# Tuning a minibinder against a ferritin-like protein

The target was a ferritin-like domain-containing protein from Hyphomicrobiales, and the sequence shown may be just one domain of it. The site lay on its helices, where small glycine and alanine residues sit beside larger nonpolar and acidic ones.

Target: MAIQNMNDLFLYQLKDIYFAENQIVKALPKMSEKAIAPGLSEAFDAHLTETEEHVARLNRIFELIGQQPHGEECPAIEGIIEEAEELMGQIDRENTLDAALIAAAQAVEHYEITRYGTLAAWAGALGLDEVADILMQTLEEEHAADAALTDLGTDRINAASVDEIEEFKAAAG

Starting binder, 66 residues: SEEDKRFLEEVKRKFGEFYAYLARRILNKGEAFFLFLKKHKDTFSPAAESEGFDEFLEFVRERLFN

In silico complex, binder last:
């Protein structure tokens, strides 16, 4: 179907993020299992619960606009997840693996932040205030999740750097 | 309130429907949401001009938060 107006574009992108959220729901348990730091594993578990709520909110949005919940395949999220899985399979060092997991998770979060920010802006401009409120709530939560990952990433990068600096010094010796 | 309604109508006239929505959410959620917008204004994509967003935030600050 052709996209002929802002309502069509909004619906298309809503279906895109719906697909993406469901893919993320599948990815988070796998990331939690691979995480070495208990705090990181717990963060992924907590975010799974939030992401399931985000899907439920999207179902509510579909109801509000008189549409059936339906996903449109999202090549962007599939690419991000596939790239992350390939990279994870190549990493043996525990602190390096955790750093890579955080980086992958933040790539996902920033994709979601971009989409939810755009959708909330479009919904607000279209006068769909209740829909915009729902989208804005998810956007606020995605920003909070990204901030939490940044804090965890700082800790993991610092830990990895200390170990690697000592190794470099020994080799240069 | 009637003051809030006049404020929202002024925002809609000066900035448009999206910004009127944001102003309404600021009235409902308070300063915490205003600070969220200030910190994350780039999130709302090319659909909202960065300079227009700054002008909106200053207009709201002067009217609601001094």
């Amino acid at each position: 179907m052709a996209i002929q107006n802002m309502n069509d574009l909004f619906l298309y992108q809503l279906k895109d993020i719906y697909f993406a959220e469901n893919q993320i729901v599948k990815a988070l348990p796998k990331m939690s299992e691979k995480a070495i730091a208990p705090g990181l594993s717990e963060a992924f578990d907590a975010h799974l619960t939030e992401t399931e709520e985000h899907v439920a909110r999207l179902n509510r949005i579909f109801e509000l606009i008189g549409q059936q919940p339906h996903g449109e395949e999202c090549p962007a999220i599939e690419g991000i997840i596939e790239e992350a899985e390939e990279l994870m399979g190549q990493i043996d060092r525990e602190n390096t693996l955790d750093a890579a997991l955080i980086a992958a998770a933040q790539a996902v979060e920033h994709y979601e932040i971009t989409r939810y920010g755009t959708l909330a802006a479009w919904a607000g401009a279209l006068g769909l205030d209740e829909v915009a409120d729902i989208l804005m709530q998810t956007l606020e939560e995605e920003h909070a999740a990204d901030a939490a990952l940044t804090d965890l990433g700082t800790d993991r990068i610092n830990a990895a750097s200390v170990d690697e600096i000592e190794e470099f010094k020994a080799a240069a010796g | 309130s009637e003051e809030d309604k006049r404020f929202l109508e002024e925002v809609k006239r000066k900035f448009g429907e999206f910004y009127a929505y944001l102003a309404r959410r600021i009235l409902n959620k308070g300063e915490a949401f205003f600070l969220f917008l200030k910190k994350h204004k780039d999130t709302f994509s090319p659909a909202a001009e960065s300079e227009g967003f700054d002008e909106f935030l200053e207009f709201v600050r002067e009217r609601l938060f001094n």

All structures and all gains or losses in binding described here came from computation, not experiment.

The binder's second helix set Phe18 against target Ala121 and Ala125, and Tyr21, Arg24 and Arg25 against an acidic stretch of target Asp129, Asp133 and Glu140. Its third helix covered target Gly117, Met136, Leu139, Glu140 and His143. Each design altered the best one so far, called the reference, which was initially the starting binder. Below, residues numbered under 100 are the binder's and the rest are the target's.

## 1. Y21F+F36W+H40Y

With Y21F+F36W+H40Y, predicted affinity was higher, and this design became the reference. Phe21 gave up the tyrosine's hydrogen bonds to Ala132 and Asp133 but stayed against both and also touched Met136. The larger Trp36 reached Met136 too, while still covering Leu139, Glu140 and His143. Tyr40 lay against His143 without the former hydrogen bond. Broader nonpolar contact may have outweighed the lost bonds, though no single change could be credited.

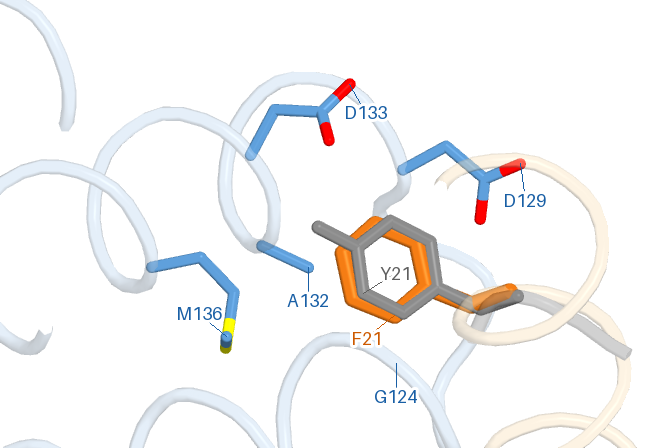
Y21F beside target Gly124, Asp129, Ala132, Asp133 and Met136, with the old side chain gray, the new one orange and target residues blue. These views use one predicted model apiece and draw its polar contacts as dashes; some don't hold up in repeat predictions, and the text doesn't count them.

## 2. F21N+W36H

F21N+W36H gave a far poorer predicted binder, which the model could not place reliably on the target. Both changes replaced a large nonpolar ring with a smaller, polar group, probably leaving the surface around Met136 and Leu139 poorly covered.

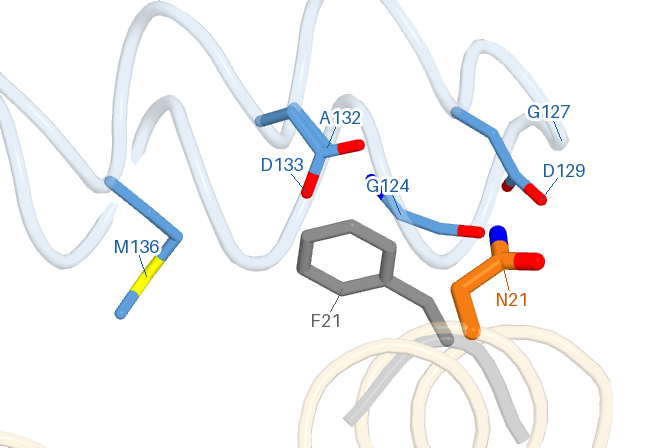
F21N, laid onto the earlier design's pose, near target Gly124, Asp129, Ala132, Asp133 and Met136.

## 3. W36Y+A48M

W36Y+A48M came out about level in the prediction, so the reference stayed. Tyr36 lost touch with Met136 and Leu139 but remained against Glu140 and His143, hydrogen-bonding to the histidine. That bond may have compensated for the smaller ring. In the loop, neither alanine nor methionine at position 48 made lasting contact with the target.

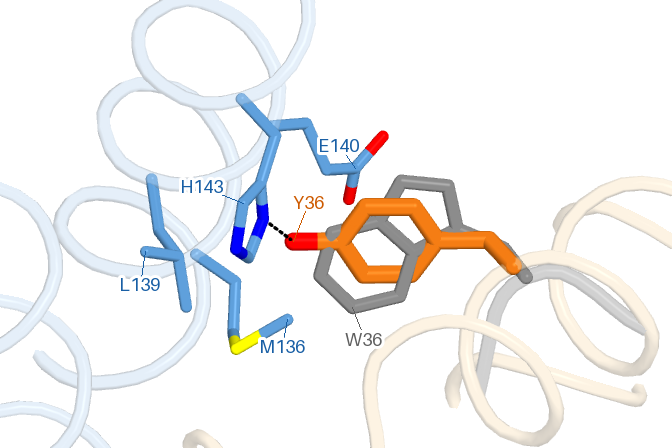
W36Y with target Met136, Leu139, Glu140 and His143.

## 4. F21Y+R25W

Predicted affinity was much lower for F21Y+R25W. Tyr21 regained its original hydrogen bonds, but Trp25, despite touching Met136 and hydrogen-bonding to Asp133, could not replace the arginine's salt bridges to Asp133 and Glu140. Trp36 also lost contact with Met136. Since the starting binder had accommodated Tyr21, removing a positive charge from between two acids was the likelier cause.

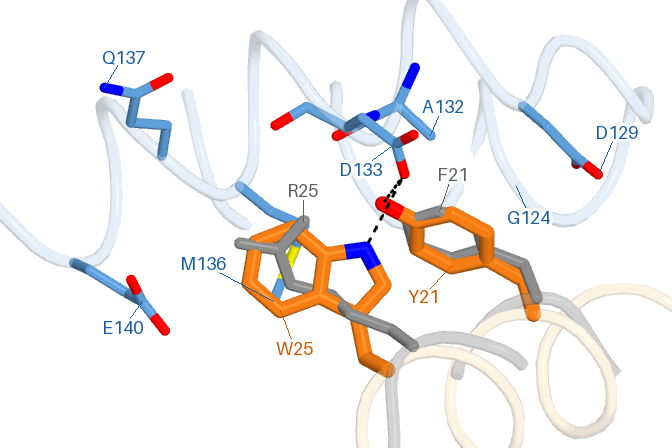
F21Y and R25W near target Asp129, Ala132, Asp133, Met136 and Glu140.

## 5. F33Q+P46G

The F33Q+P46G design came out ahead in the prediction and became the reference. Phe33, in the third helix, had rested on Met136 and Glu140, whereas Gln33 hydrogen-bonded to Glu140. An amide plausibly suits a carboxylate neighbor better than a phenyl ring does. Loop position 46 had no steady contact before or after, but glycine's flexibility may also have contributed.

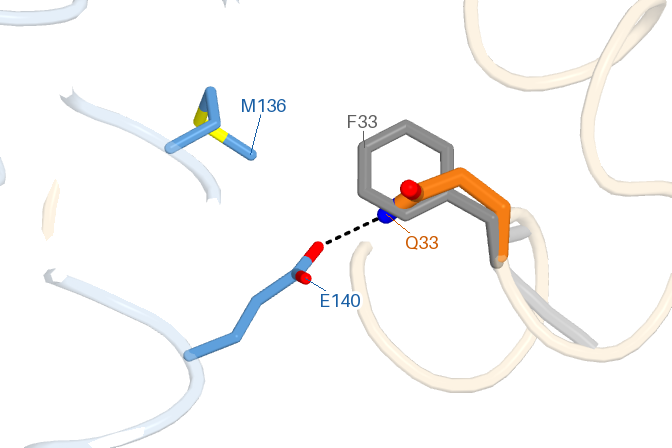
F33Q beside target Met136 and Glu140.

## 6. F18I+F21Y+R25W

By the model, F18I+F21Y+R25W was far less likely to bind. The binder shifted on the target, and Glu17 came away from Ala125. Where Phe18 had spanned Ala121, Gly124 and Ala125, Ile18 reached only Ala125. Tyr21 hydrogen-bonded to Asp133, and Trp25 lay on Met136 and Glu140, but the salt bridges from position 25 were again gone. Lost coverage and lost charge may both have mattered.

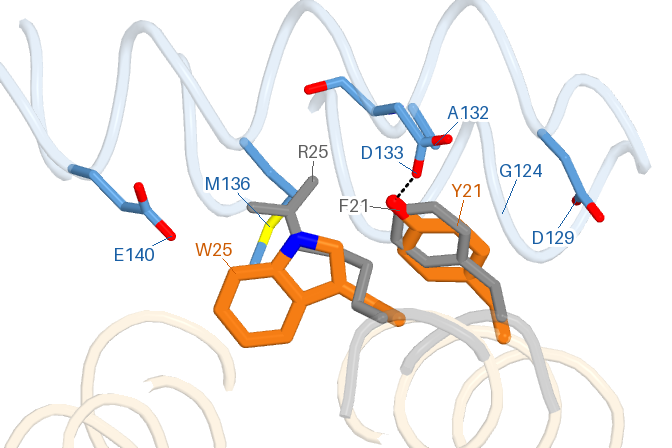
F21Y and R25W with target Gly124, Asp129, Ala132, Asp133, Met136 and Glu140.

## 7. E17D+N28E

Predicted affinity was essentially unchanged by E17D+N28E, and neither change was kept. The shorter Asp17 still touched Ala125, while position 28 remained clear of the target. Arg24 picked up a salt bridge to Asp133, with no evident benefit.

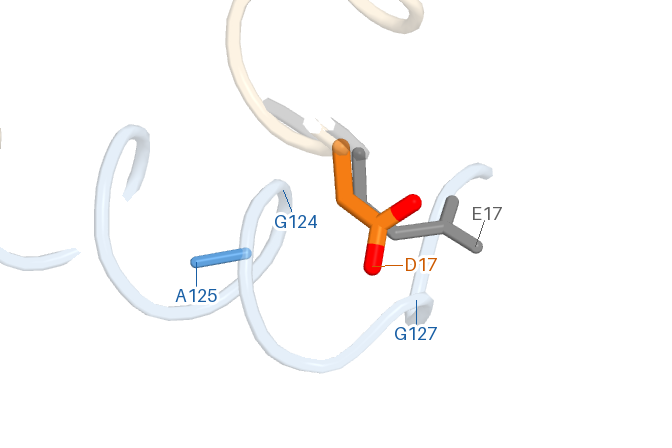
E17D near target Gly124, Ala125 and Gly127.

## 8. E17D+Y40Q

E17D+Y40Q fell far behind in the prediction. Asp17 again touched Ala125, and its harmlessness in design 7 pointed to position 40. Gln40 hydrogen-bonded to His143 instead of lying against it as the tyrosine had, and Thr43 lost its own bond to that histidine. A new contact between Ala47 and Ala121 did not make up the difference. His143 seemed to favor a ring as its partner here.

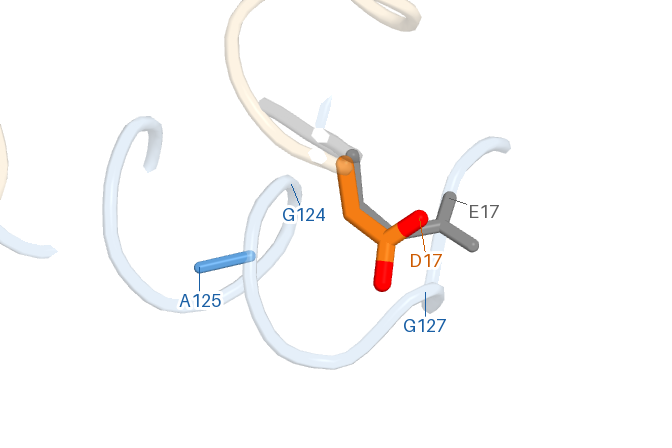
E17D alongside target Gly124, Ala125 and Gly127.

## 9. R25K+Q33R+F44W

R25K+Q33R+F44W was greatly inferior by the score and yielded no dependable binding arrangement. Lysine kept the charge at position 25 but lacked arginine's broad guanidinium group for bridging two acids. Arg33 replaced the amide that had bonded to Glu140, and tryptophan may have been too bulky for Phe44's place against Gly117, Met136 and Leu139. These possibilities could not be separated.

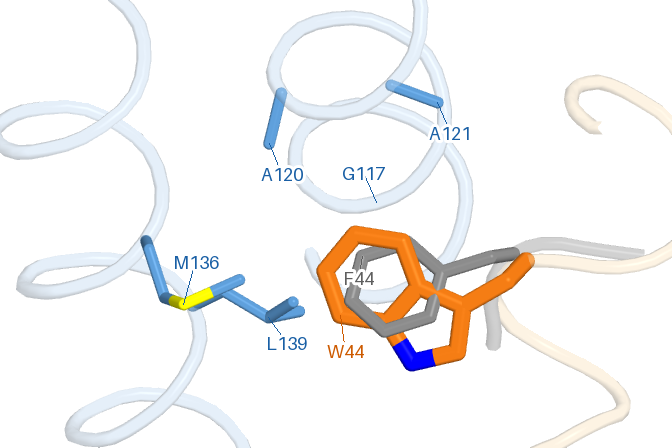
F44W near target Gly117, Ala120, Ala121, Met136 and Leu139.

## 10. R13E+N28E

R13E+N28E was about as good a predicted binder as the reference, which was retained. Neither position 13, in the first helix, nor position 28, in the second, engaged the target. Elsewhere, Arg24 gained a salt bridge to Asp133 and Ala47 touched Ala121. Added negative charge appeared tolerable away from the interface, even against this acidic site.

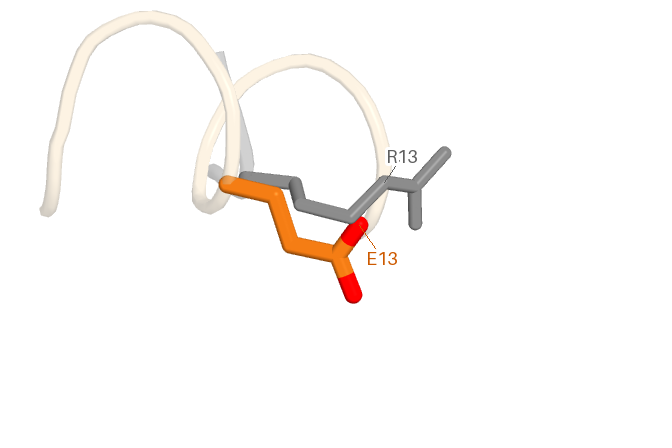
R13E, with no target residue close enough to be drawn.

## 11. F18A+F21H+W36R

With F18A+F21H+W36R, predicted affinity was far lower, and the binder's position became uncertain. Alanine removed the ring covering Ala121, Gly124 and Ala125, histidine made position 21 more polar, and arginine put a flexible, charged chain where Trp36 had covered Leu139. Together they probably removed too much nonpolar surface.

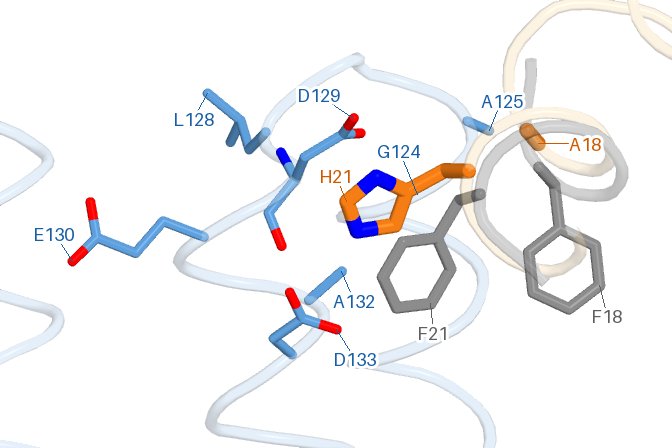
F21H and F18A, laid onto the earlier design's pose, near target Gly124, Ala125, Asp129, Ala132 and Asp133.

## 12. F18I+Y40M

The model rated F18I+Y40M much less likely to bind and found no convincing placement for it. Both new side chains were hydrophobic, so that property alone was apparently insufficient. Flat rings may fit better over the small residues facing position 18 and against His143 at position 40.

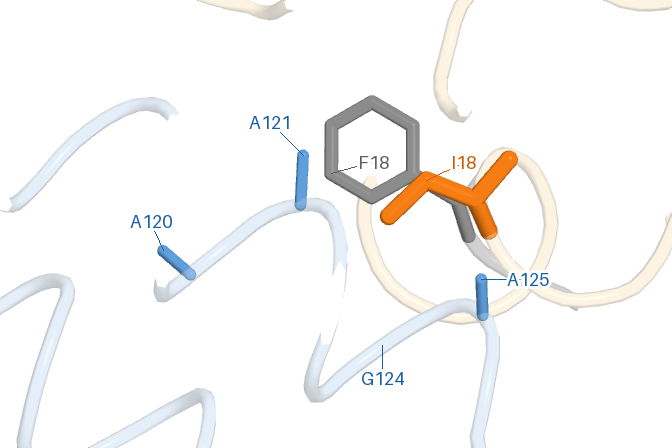
F18I near target Ala120, Ala121, Gly124 and Ala125.

## 13. E17T+R25I+Q33K

E17T+R25I+Q33K made a much poorer predicted binder, with no trustworthy model of the complex. Isoleucine could not form Arg25's salt bridges, and a lysine replacing Gln33 near Glu140 evidently did not rescue the design. The effect of threonine at position 17, beside Ala125, remained unknown.

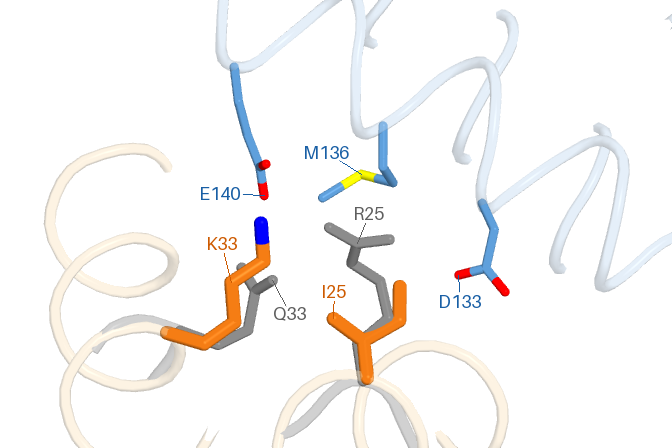
R25I and Q33K, laid onto the earlier design's pose, with target Asp133, Met136 and Glu140.

## 14. Y40S+F44P

Y40S+F44P came out far behind in the prediction, and the model settled on no clear binding mode. Serine offered little of Tyr40's surface to His143. Proline removed the ring that had rested on Gly117, Met136 and Leu139, and may also have distorted the third helix.

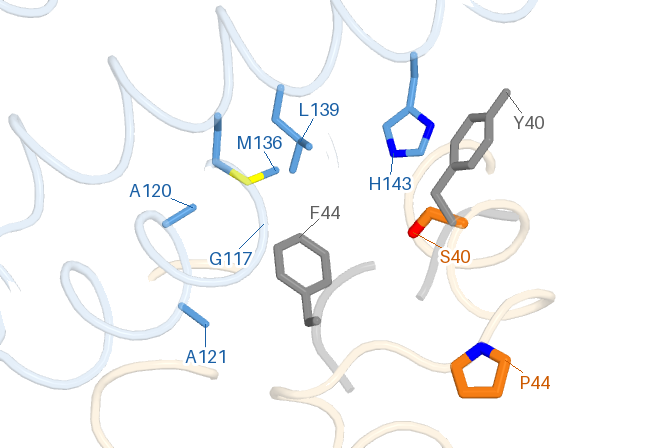
F44P and Y40S, laid onto the earlier design's pose, near target Gly117, Met136, Leu139 and His143.

## 15. F18V+R25W

By the score, F18V+R25W was far inferior. Val18 touched only Ala121, and Phe21 lost contact with Asp129. Trp25 again lay on Met136 and Glu140 without salt bridges. Arg24 gained a bridge to Asp133, but this did not offset the losses. Every design that replaced Arg25 fared badly, although always with other changes present.

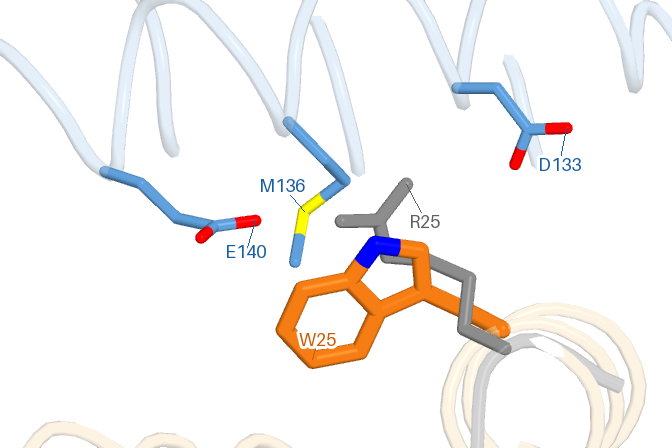
R25W beside target Asp133, Met136 and Glu140.

## 16. T43S+A48V

Predicted affinity was higher for T43S+A48V, which became the reference. Ser43 kept the threonine's hydrogen bond to His143 and also touched Leu139, perhaps fitting more closely without the methyl group. Val48 made no persistent target contact, and Phe21 lost touch with Gly124. These small differences did not clearly explain the gain or assign it to either change.

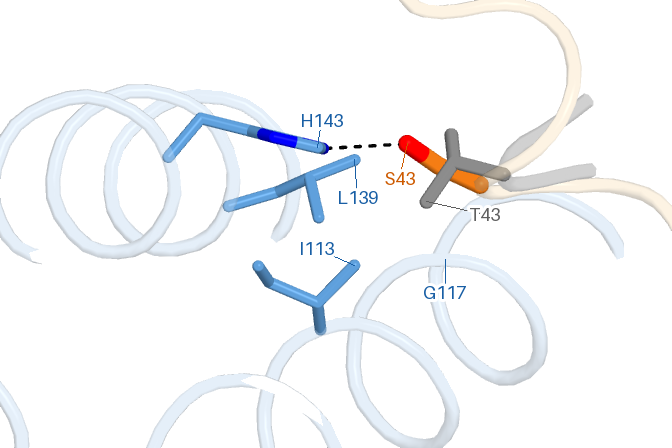
T43S with target Ile113, Gly117, Leu139 and His143.

## What the predictions favor

Design 16 was the best overall, carrying Y21F+F33Q+F36W+H40Y+T43S+P46G+A48V. It was a far better predicted binder than the start, with a confidently modelled interface.

Final binder: SEEDKRFLEEVKRKFGEFYAFLARRILNKGEAQFLWLKKYKDSFSGAVESEGFDEFLEFVRERLFN

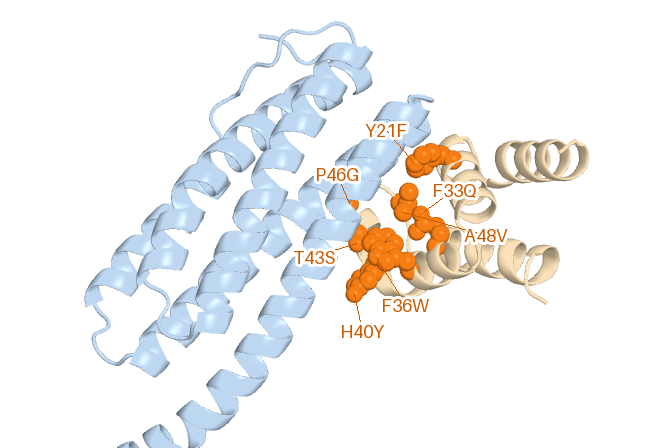
The whole final complex, with the target pale blue, the binder pale orange and side chains that differ from the start as orange spheres.

The predictions favored aromatic rings across the site: Phe18 over Ala121, Gly124 and Ala125, Phe21 against Ala132 and Met136, and Phe44 on Gly117, Met136 and Leu139. Around His143 they favored Tyr40, tryptophan or tyrosine at position 36, and a small hydroxyl-bearing residue at position 43.

The target's acids were best met by Arg25 bridging Asp133 and Glu140, with Gln33 hydrogen-bonding to Glu140. Arg24 paired with Asp129 but was never varied. Positions 13, 17 and 28 tolerated acidic replacements.

Because changes came in groups, these preferences remain inferences. The predictions argued against replacing Arg25, even with lysine, against swapping the rings at positions 18, 21, 36, 40 and 44 for nonaromatic side chains, and against changes that shrank those at 21 and 36 to small polar groups.